How does a binder grip a surface where greasy side chains sit among charged ones? On this target, a death-on-curing family protein from Methanomicrobiaceae, the site is mostly helical and mixes methionine, leucine and isoleucine with acidic residues and a histidine. Covering the hydrophobic groups pays off only if their polar neighbours still find water or a partner.

The target sequence is: MVDLTVKMIIEVQIHIIMASKHQEDERTEGLVRDYGTLDYLVDEMNYINDSCTKAALMLHGIASRHPFYQGNKRTALAIAEIILMLEGGWYIAAEDEAIDLYVREVACYQHDLNEVKCWLQKNCQKM

The binder is a nanobody, which starts as: QVQLQESGGGLVQPGGSLRLSCAASGTTLRFNLLGWYRQAPGKERELVASIFFDDSTKYAESVEGRFTISRDNVKNTLYLQMNSLKPEDTAMYYCRDMTLMSWGQGTQVTVSS

A model of the two together, with the target as the first chain:
Amino acid sequence: MVDLTVKMIIEVQIHIIMASKHQEDERTEGLVRDYGTLDYLVDEMNYINDSCTKAALMLHGIASRHPFYQGNKRTALAIAEIILMLEGGWYIAAEDEAIDLYVREVACYQHDLNEVKCWLQKNCQKM
Amino acid sequence: QVQLQESGGGLVQPGGSLRLSCAASGTTLRFNLLGWYRQAPGKERELVASIFFDDSTKYAESVEGRFTISRDNVKNTLYLQMNSLKPEDTAMYYCRDMTLMSWGQGTQVTVSS
């Protein structure tokens, strides 16, 4: 089981932003707009045993609730992939463009949590 | 700009060994989920080894016990040590920063007698 913490999520966001060349990302590393959302998502994982459901919770929750000023989509995807890999050796096998499109749709409230879970089930492969 | 540069591929006989390297620039590898993928002719790209920033590793069943992923945070380089190579390991090998969704250009490994 991955022991995911709010600190770990923020560290992943910091790394993503520091590697970015996008102008809108400048000086946003580590800037959390809504700590309450991060606390909520991490707490909710304590009631979930299924790794796919955990990954879907994080992907959907971070991408759609926007706890950061920048990097919400990229951080949501990264955290979901970390959970999938470490808890079962699963990885998202879809093309990068399809992943980017899907995560943008999630960020715009086009998919609910169950739809995200189903999408992950369809698009992940075991190592 | 993030760039990943693979090297170390080549032609090797069955049972031989190769060490692949992936040098990173524009990012540090210390905090990332990293992986080596391969794609054989006519097949889909597959993840064969991954390493997380706590140094935990995962391997595809087809390579476990033969391949070893590692990294050197000082040199900012990811490695894949490939031992006991088989013809079925013939593929283009790509390093990927899975956290940043960045790919290297690939390096060819050919295992043939």

Every structure and every effect on binding described here is computed, not measured. Residues are numbered sequentially along each chain, not by an antibody scheme. Each mutant is compared with the baseline, the best design up to that point, and its substitutions are dropped unless it becomes the new baseline.

## Mutant 1: L33D and M98Q

Q: Does the mutant with L33D in CDR1 and M98Q in CDR3 gain or lose affinity compared with the starting baseline?

A: It is predicted to lose a great deal. In the baseline, binder Leu33 rests against target Ile82 and Met85, while binder Met98 only grazes the target. The mutant cannot be placed reliably, so its contacts are unknown. Putting a charge beside hydrophobic residues is a plausible cost, but the two substitutions cannot be separated.

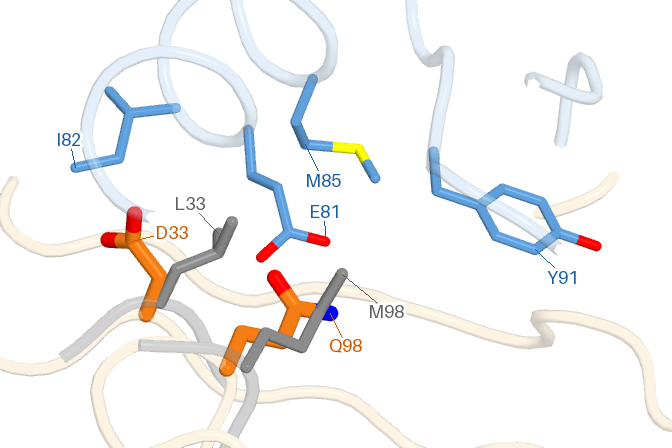
L33D and M98Q are laid onto the baseline pose, with old side chains in gray, new ones in orange, and target Glu81, Ile82, Met85 and Tyr91 in blue. The close-ups each come from a single predicted structure, whose polar contacts are dashed; the text goes by what most predictions agree on, which may be fewer bonds.

## Mutant 2: L33Q

Q: Relative to the baseline, would L33Q be expected to raise or lower binding?

A: Lower it, most likely. Glutamine gives up leucine's packing against target Ile82 and Met85 and merely brushes Glu81 and Ile82. Binder Phe52 also trades target Met8 and Ile82 for Met85. A polar amide seems a poor cover for this hydrophobic patch.

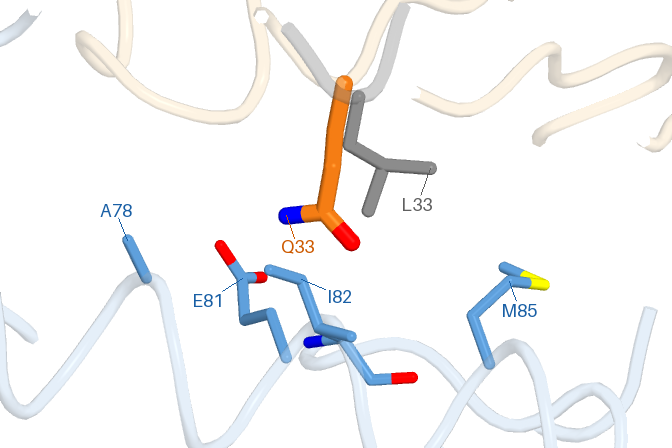
L33Q is shown beside target Ala78, Glu81, Ile82 and Met85.

## Mutant 3: K58R

Q: Imagine a binder that differs from the baseline only by K58R in CDR2. How would its affinity compare?

A: Its predicted affinity is much higher. Lysine lies against target Met85, Leu86 and Met127. Arginine hydrogen-bonds to the backbone of Met85 and Leu86 while covering Met85, Gly88, Gly89 and Met127. Its flat guanidinium group probably suits the carbonyls exposed where the helix ends. K58R joins the baseline.

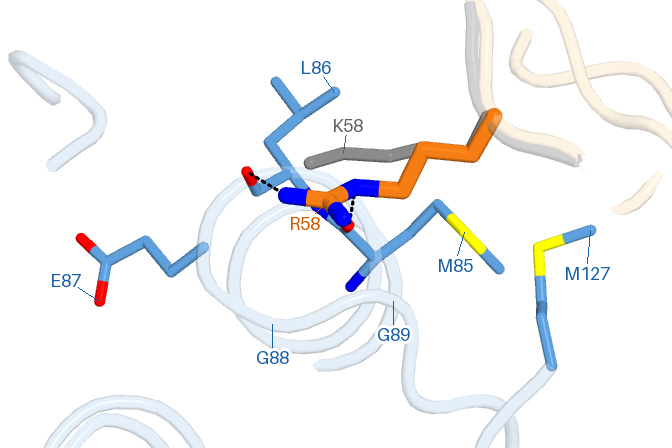
K58R is shown with target Met85 through Gly89 and Met127.

## Mutant 4: T27I and F31T

Q: Do T27I and F31T, both in CDR1, improve binding over the baseline?

A: No, predicted binding declines. Binder Ile27 firms up a marginal contact with target Ala19, and binder Thr31 adds a hydrogen bond to target His15, which phenylalanine only leans on. These apparent gains do not explain the decline.

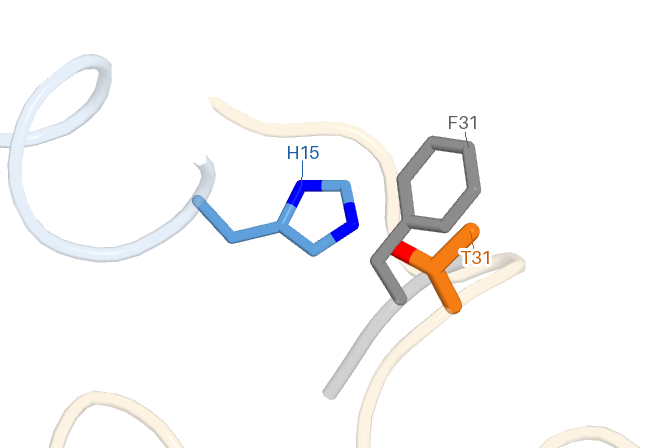
F31T is shown next to target His15.

## Mutant 5: L33N and Y59W

Q: Does combining L33N with Y59W in CDR2 gain or lose affinity?

A: The modelled loss is large. Binder Asn33 meets target Ile82 in place of Met85, and binder Ser50 and Arg58 also lose their packing against Met85. Position 59 only skims target Met127 with either ring. The polar residue at 33 is the likelier culprit, by analogy with L33Q.

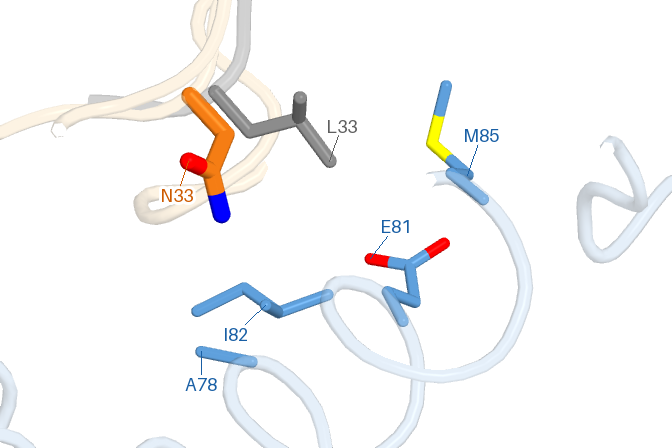
L33N is shown with target Ala78, Glu81, Ile82 and Met85.

## Mutant 6: F31L and R96S

Q: Would F31L together with R96S in CDR3 be expected to raise or lower binding?

A: Most likely lower it, and sharply. Binder Arg96 forms a salt bridge with target Asp96, whereas serine finds no lasting partner. Binder Leu31 gives up the ring's contact with target His15 and hardly reaches Glu11. Either loss could matter.

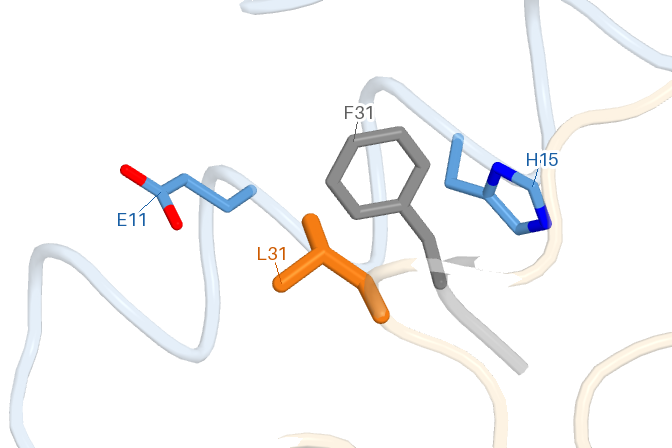
F31L is shown near target Glu11 and His15.

## Mutant 7: N32R

Q: Suppose the only change is N32R in CDR1. How would affinity compare with the baseline?

A: It is computed to be much lower. Asparagine scarcely touches target His15, while arginine both lies against it and hydrogen-bonds to it. Binder Phe52 meanwhile swaps target Met8 for Met85. The contacts offer no clear explanation, though stripping water from a charged group may cost more than the new bond returns.

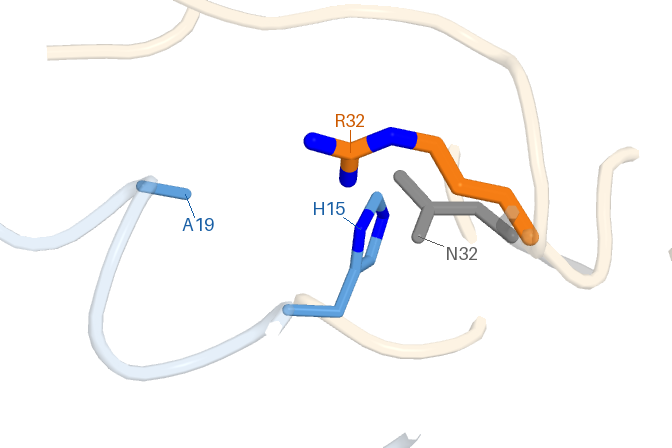
N32R is shown with target His15 and Ala19.

## Mutant 8: S50D

Q: Does S50D in CDR2 improve binding?

A: No, predicted binding falls steeply. The binder's small Ser50 sits against target Met85, and no trustworthy pose emerges with aspartate. A carboxylate pressed onto methionine would presumably shed water without gaining a partner.

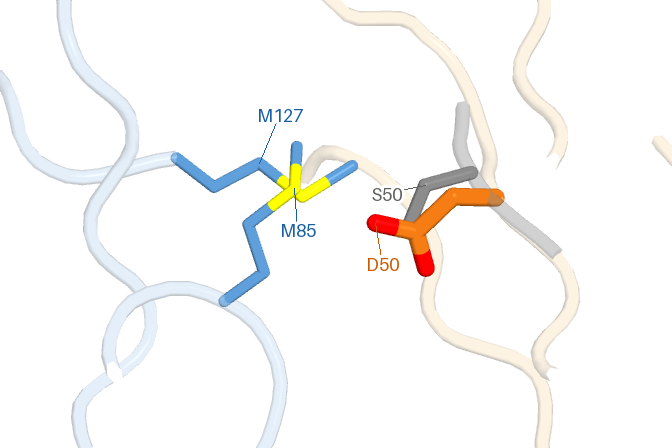
S50D is shown beside target Met85 and Met127.

## Mutant 9: N32F and F52L

Q: Does the mutant with N32F in CDR1 and F52L in CDR2 gain or lose affinity?

A: It gains predicted affinity. Where asparagine only grazes target His15, binder Phe32 spans Met8, Glu11, Val12, His15 and Ile82. Binder Leu52 keeps target Leu86 and adds Met85, leaving Met8 and Ile82 to the new ring. Binder Asp97 also gains a hydrogen bond to target His15. The pair appears to share out the hydrophobic surface better, and both substitutions enter the baseline.

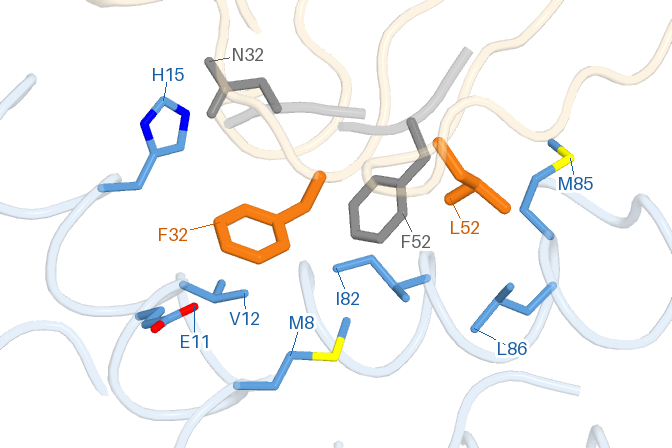
N32F and F52L are shown with target Met8, Glu11, Val12, His15, Ile82, Met85 and Leu86.

## Mutant 10: L52W and M101Y

Q: Should we expect L52W with M101Y in CDR3 to raise or lower binding?

A: The prediction is much lower binding. Binder Trp52 adds target Ile82, but binder Ser50 loses target Met85 and Met127. Binder Tyr101 keeps target Leu77 and hydrogen-bonds to Glu81, giving up methionine's contacts with Asp96 and Ile99. Either large ring may disturb the fit around it.

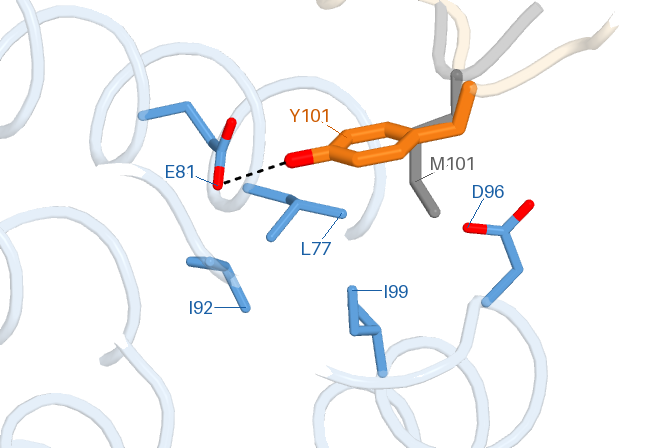
M101Y is shown among target Leu77, Glu81, Ile92, Asp96 and Ile99.

## Mutant 11: F32G and R58W

Q: Picture the baseline with F32G and R58W. How would its affinity compare?

A: Modelled affinity is far lower, and the binder's placement is uncertain. Glycine removes the ring that spans target Met8, Val12, His15 and Ile82. Tryptophan may be unable to reproduce arginine's bonds to the backbone of target Met85 and Leu86. Either could account for the drop.

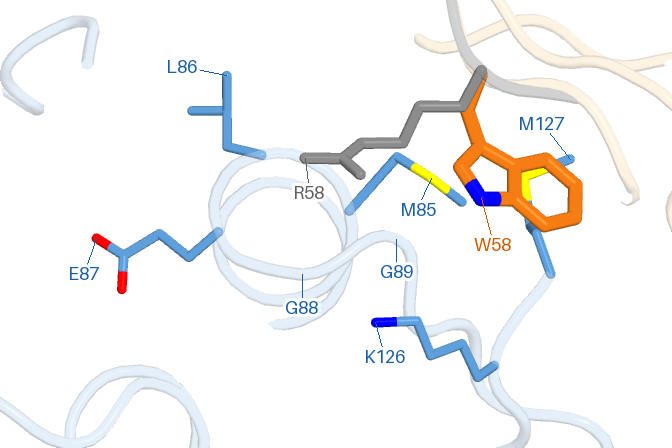
R58W is laid onto the baseline pose near target Met85 through Gly89, Lys126 and Met127.

## Mutant 12: R58Y and M101R

Q: Is binding improved by R58Y and M101R together?

A: No, predicted binding is on a par, and the baseline stays. Binder Tyr58 reproduces arginine's packing and its hydrogen bonds to the backbone of target Met85 and Leu86. Binder Arg101 forms salt bridges with target Glu81 and Asp96 but loses Ile99, and binder Trp103 loses its bond to target Asp96. Gains and losses may cancel.

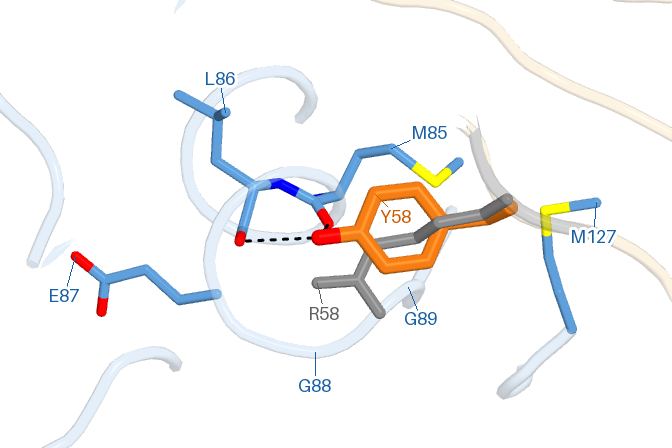
R58Y is shown with target Met85 through Gly89 and Met127.

## Mutant 13: M101R

Q: Does M101R alone gain or lose affinity?

A: Neither; predicted affinity is about conserved, and methionine stays. Here arginine keeps only target Leu77, losing Asp96 and Ile99 and forming no salt bridges, so those contacts seem dispensable. Comparison with the previous mutant also suggests that R58Y is roughly neutral.

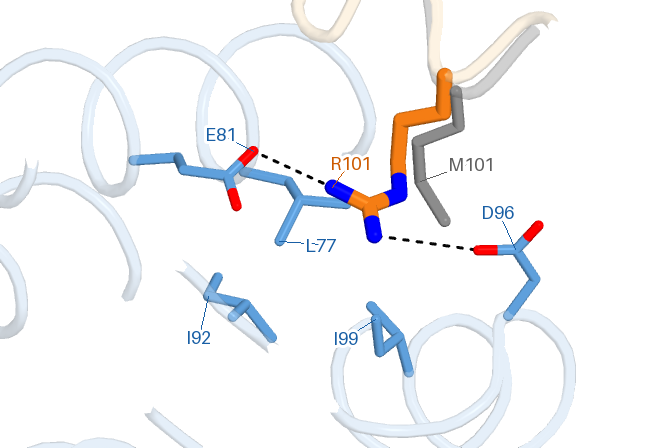
M101R is shown among target Leu77, Glu81, Ile92, Asp96 and Ile99.

## Mutant 14: T99Y

Q: Would T99Y in CDR3 be expected to raise or lower binding?

A: Lower it greatly, most likely. Binder Thr99 nestles among target His15, Ile16 and Ala78, whereas tyrosine retains only Ile16. Binder Asp97 loses its bond to target His15, and binder Leu100 comes off His15 and Ile16. The ring is probably too large and unseats the loop.

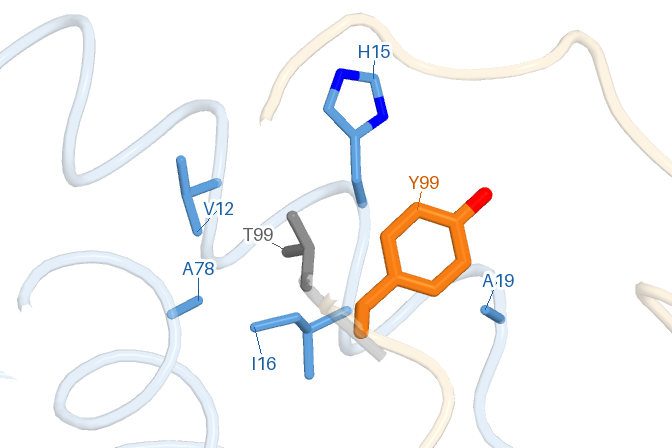
T99Y is shown with target Val12, His15, Ile16, Ala19 and Ala78.

## Mutant 15: S50D

Q: Imagine S50D again, now in the baseline carrying Phe32 and Leu52. How would affinity compare?

A: It is again predicted to be far lower. Binder Ser50 now touches both target Met85 and Met127, and aspartate once more leaves the pose unresolved. The same result in two backgrounds supports the idea that this spot rejects a negative charge.

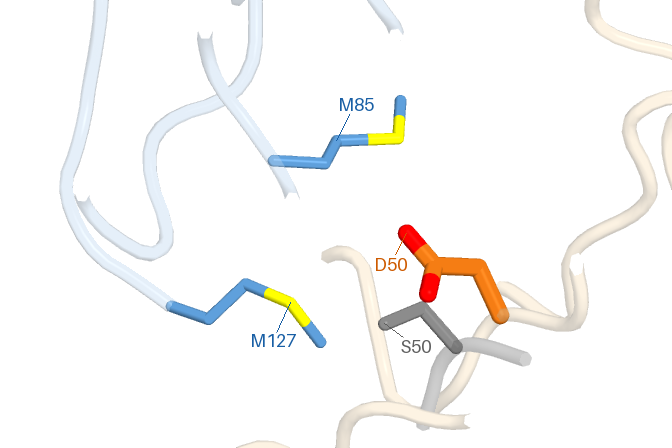
S50D is shown with target Met85 and Met127.

## Mutant 16: L33W and L52G

Q: Does pairing L33W with L52G improve binding?

A: No, computed binding declines heavily. Binder Trp33 keeps target Ile82 but trades Glu81 and Met85 for Leu86, while binder Gly52 loses leucine's hold on Met85 and Leu86. The nanobody shifts, and its Ser50 leaves both target methionines. Bulk added at one position apparently cannot replace bulk removed at the other.

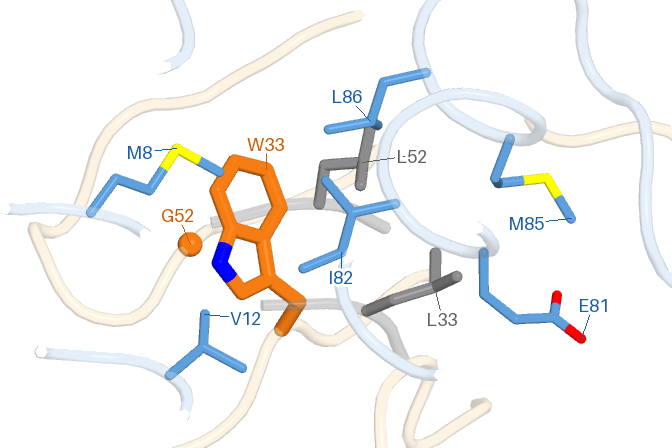
L33W and L52G are shown with target Met8, Val12, Glu81, Ile82, Met85 and Leu86.

## Mutant 17: L29S and Y59T

Q: Does the mutant with L29S in CDR1 and Y59T in CDR2 gain or lose affinity?

A: It is predicted to gain, and both substitutions join the baseline. Binder position 29 has no persistent target contact before or after, and position 59 still only brushes target Met127. Binder Thr99 even loses target His15, so the contacts do not explain the gain.

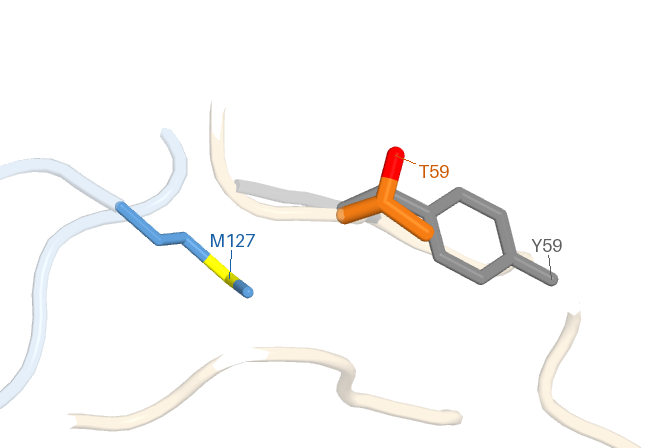
Y59T is shown near target Met127.

## Mutant 18: F32L and D97Y

Q: Would F32L with D97Y in CDR3 be expected to raise or lower binding?

A: Lower it, most likely. Binder Leu32 holds target Val12 and His15 but not Glu11 or Ile82, and binder Tyr97 forfeits aspartate's hydrogen bond to His15. A salt bridge from binder Arg30 to target Glu11 also disappears. Reduced coverage and lost polar bonds may both contribute.

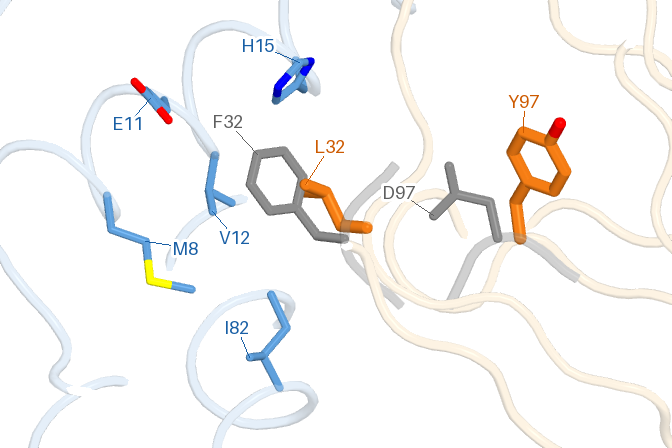
F32L and D97Y are shown with target Met8, Glu11, Val12, His15 and Ile82.

## Mutant 19: F32Y and R96Y

Q: If a binder differs from the baseline only by F32Y and R96Y, how does its affinity compare?

A: Predicted affinity is much lower. Binder Tyr32 keeps most of phenylalanine's contacts but loses target Ile82. Binder Tyr96 only grazes target Asp96, ending that salt bridge, and the one from binder Arg30 to target Glu11 goes too. As with R96S, losing the positive charge is a plausible cause, though neither mutant isolates it.

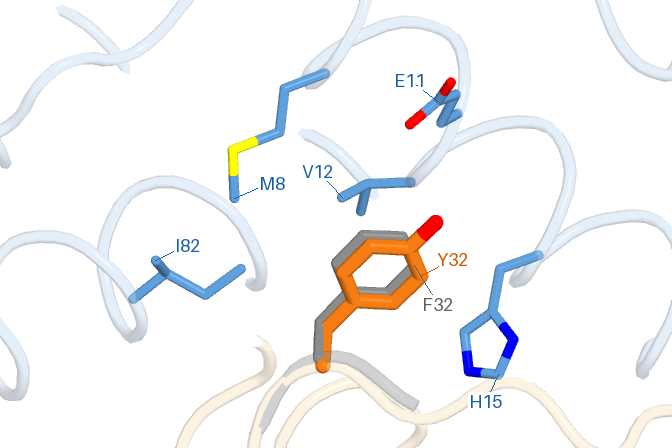
F32Y is shown with target Met8, Glu11, Val12, His15 and Ile82.

## What the target asks of a binder

The best design carries L29S, N32F, F52L, K58R and Y59T. It is predicted to bind far better than the start, and its interface is modelled with confidence.

Its sequence is: QVQLQESGGGLVQPGGSLRLSCAASGTTSRFFLLGWYRQAPGKERELVASILFDDSTRTAESVEGRFTISRDNVKNTLYLQMNSLKPEDTAMYYCRDMTLMSWGQGTQVTVSS

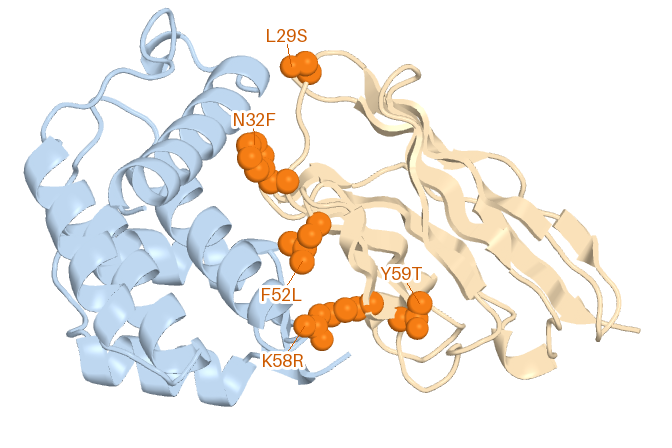
The final complex is shown with the target in pale blue, the binder in pale orange, and side chains that differ from the start as orange spheres.

The predictions favor a well-fitted hydrophobic centre: binder Phe32 across target Val12, His15 and Ile82, and leucines at binder positions 33 and 52 around target Met85. Beside these, they favor small, uncharged side chains at binder positions 50 and 99.

Around that centre, the favored designs pair up polar groups. Binder position 58 donates hydrogen bonds to the backbone of target Met85 and Leu86, using arginine or, apparently, tyrosine. Binder Arg96 meets target Asp96, binder Asp97 meets target His15, and binder Arg30 meets target Glu11. Position 101 of the binder accepts a long, flexible methionine or arginine against target Leu77.

Single substitutions argue against aspartate at binder position 50, glutamine at 33, arginine at 32 and tyrosine at 99. Paired ones caution, less directly, against replacing binder Phe31, Phe32 or Arg96, or putting tryptophan at 33 or 52. Overall, the predictions favor hydrogen bonds that are added while the hydrophobic fit is preserved.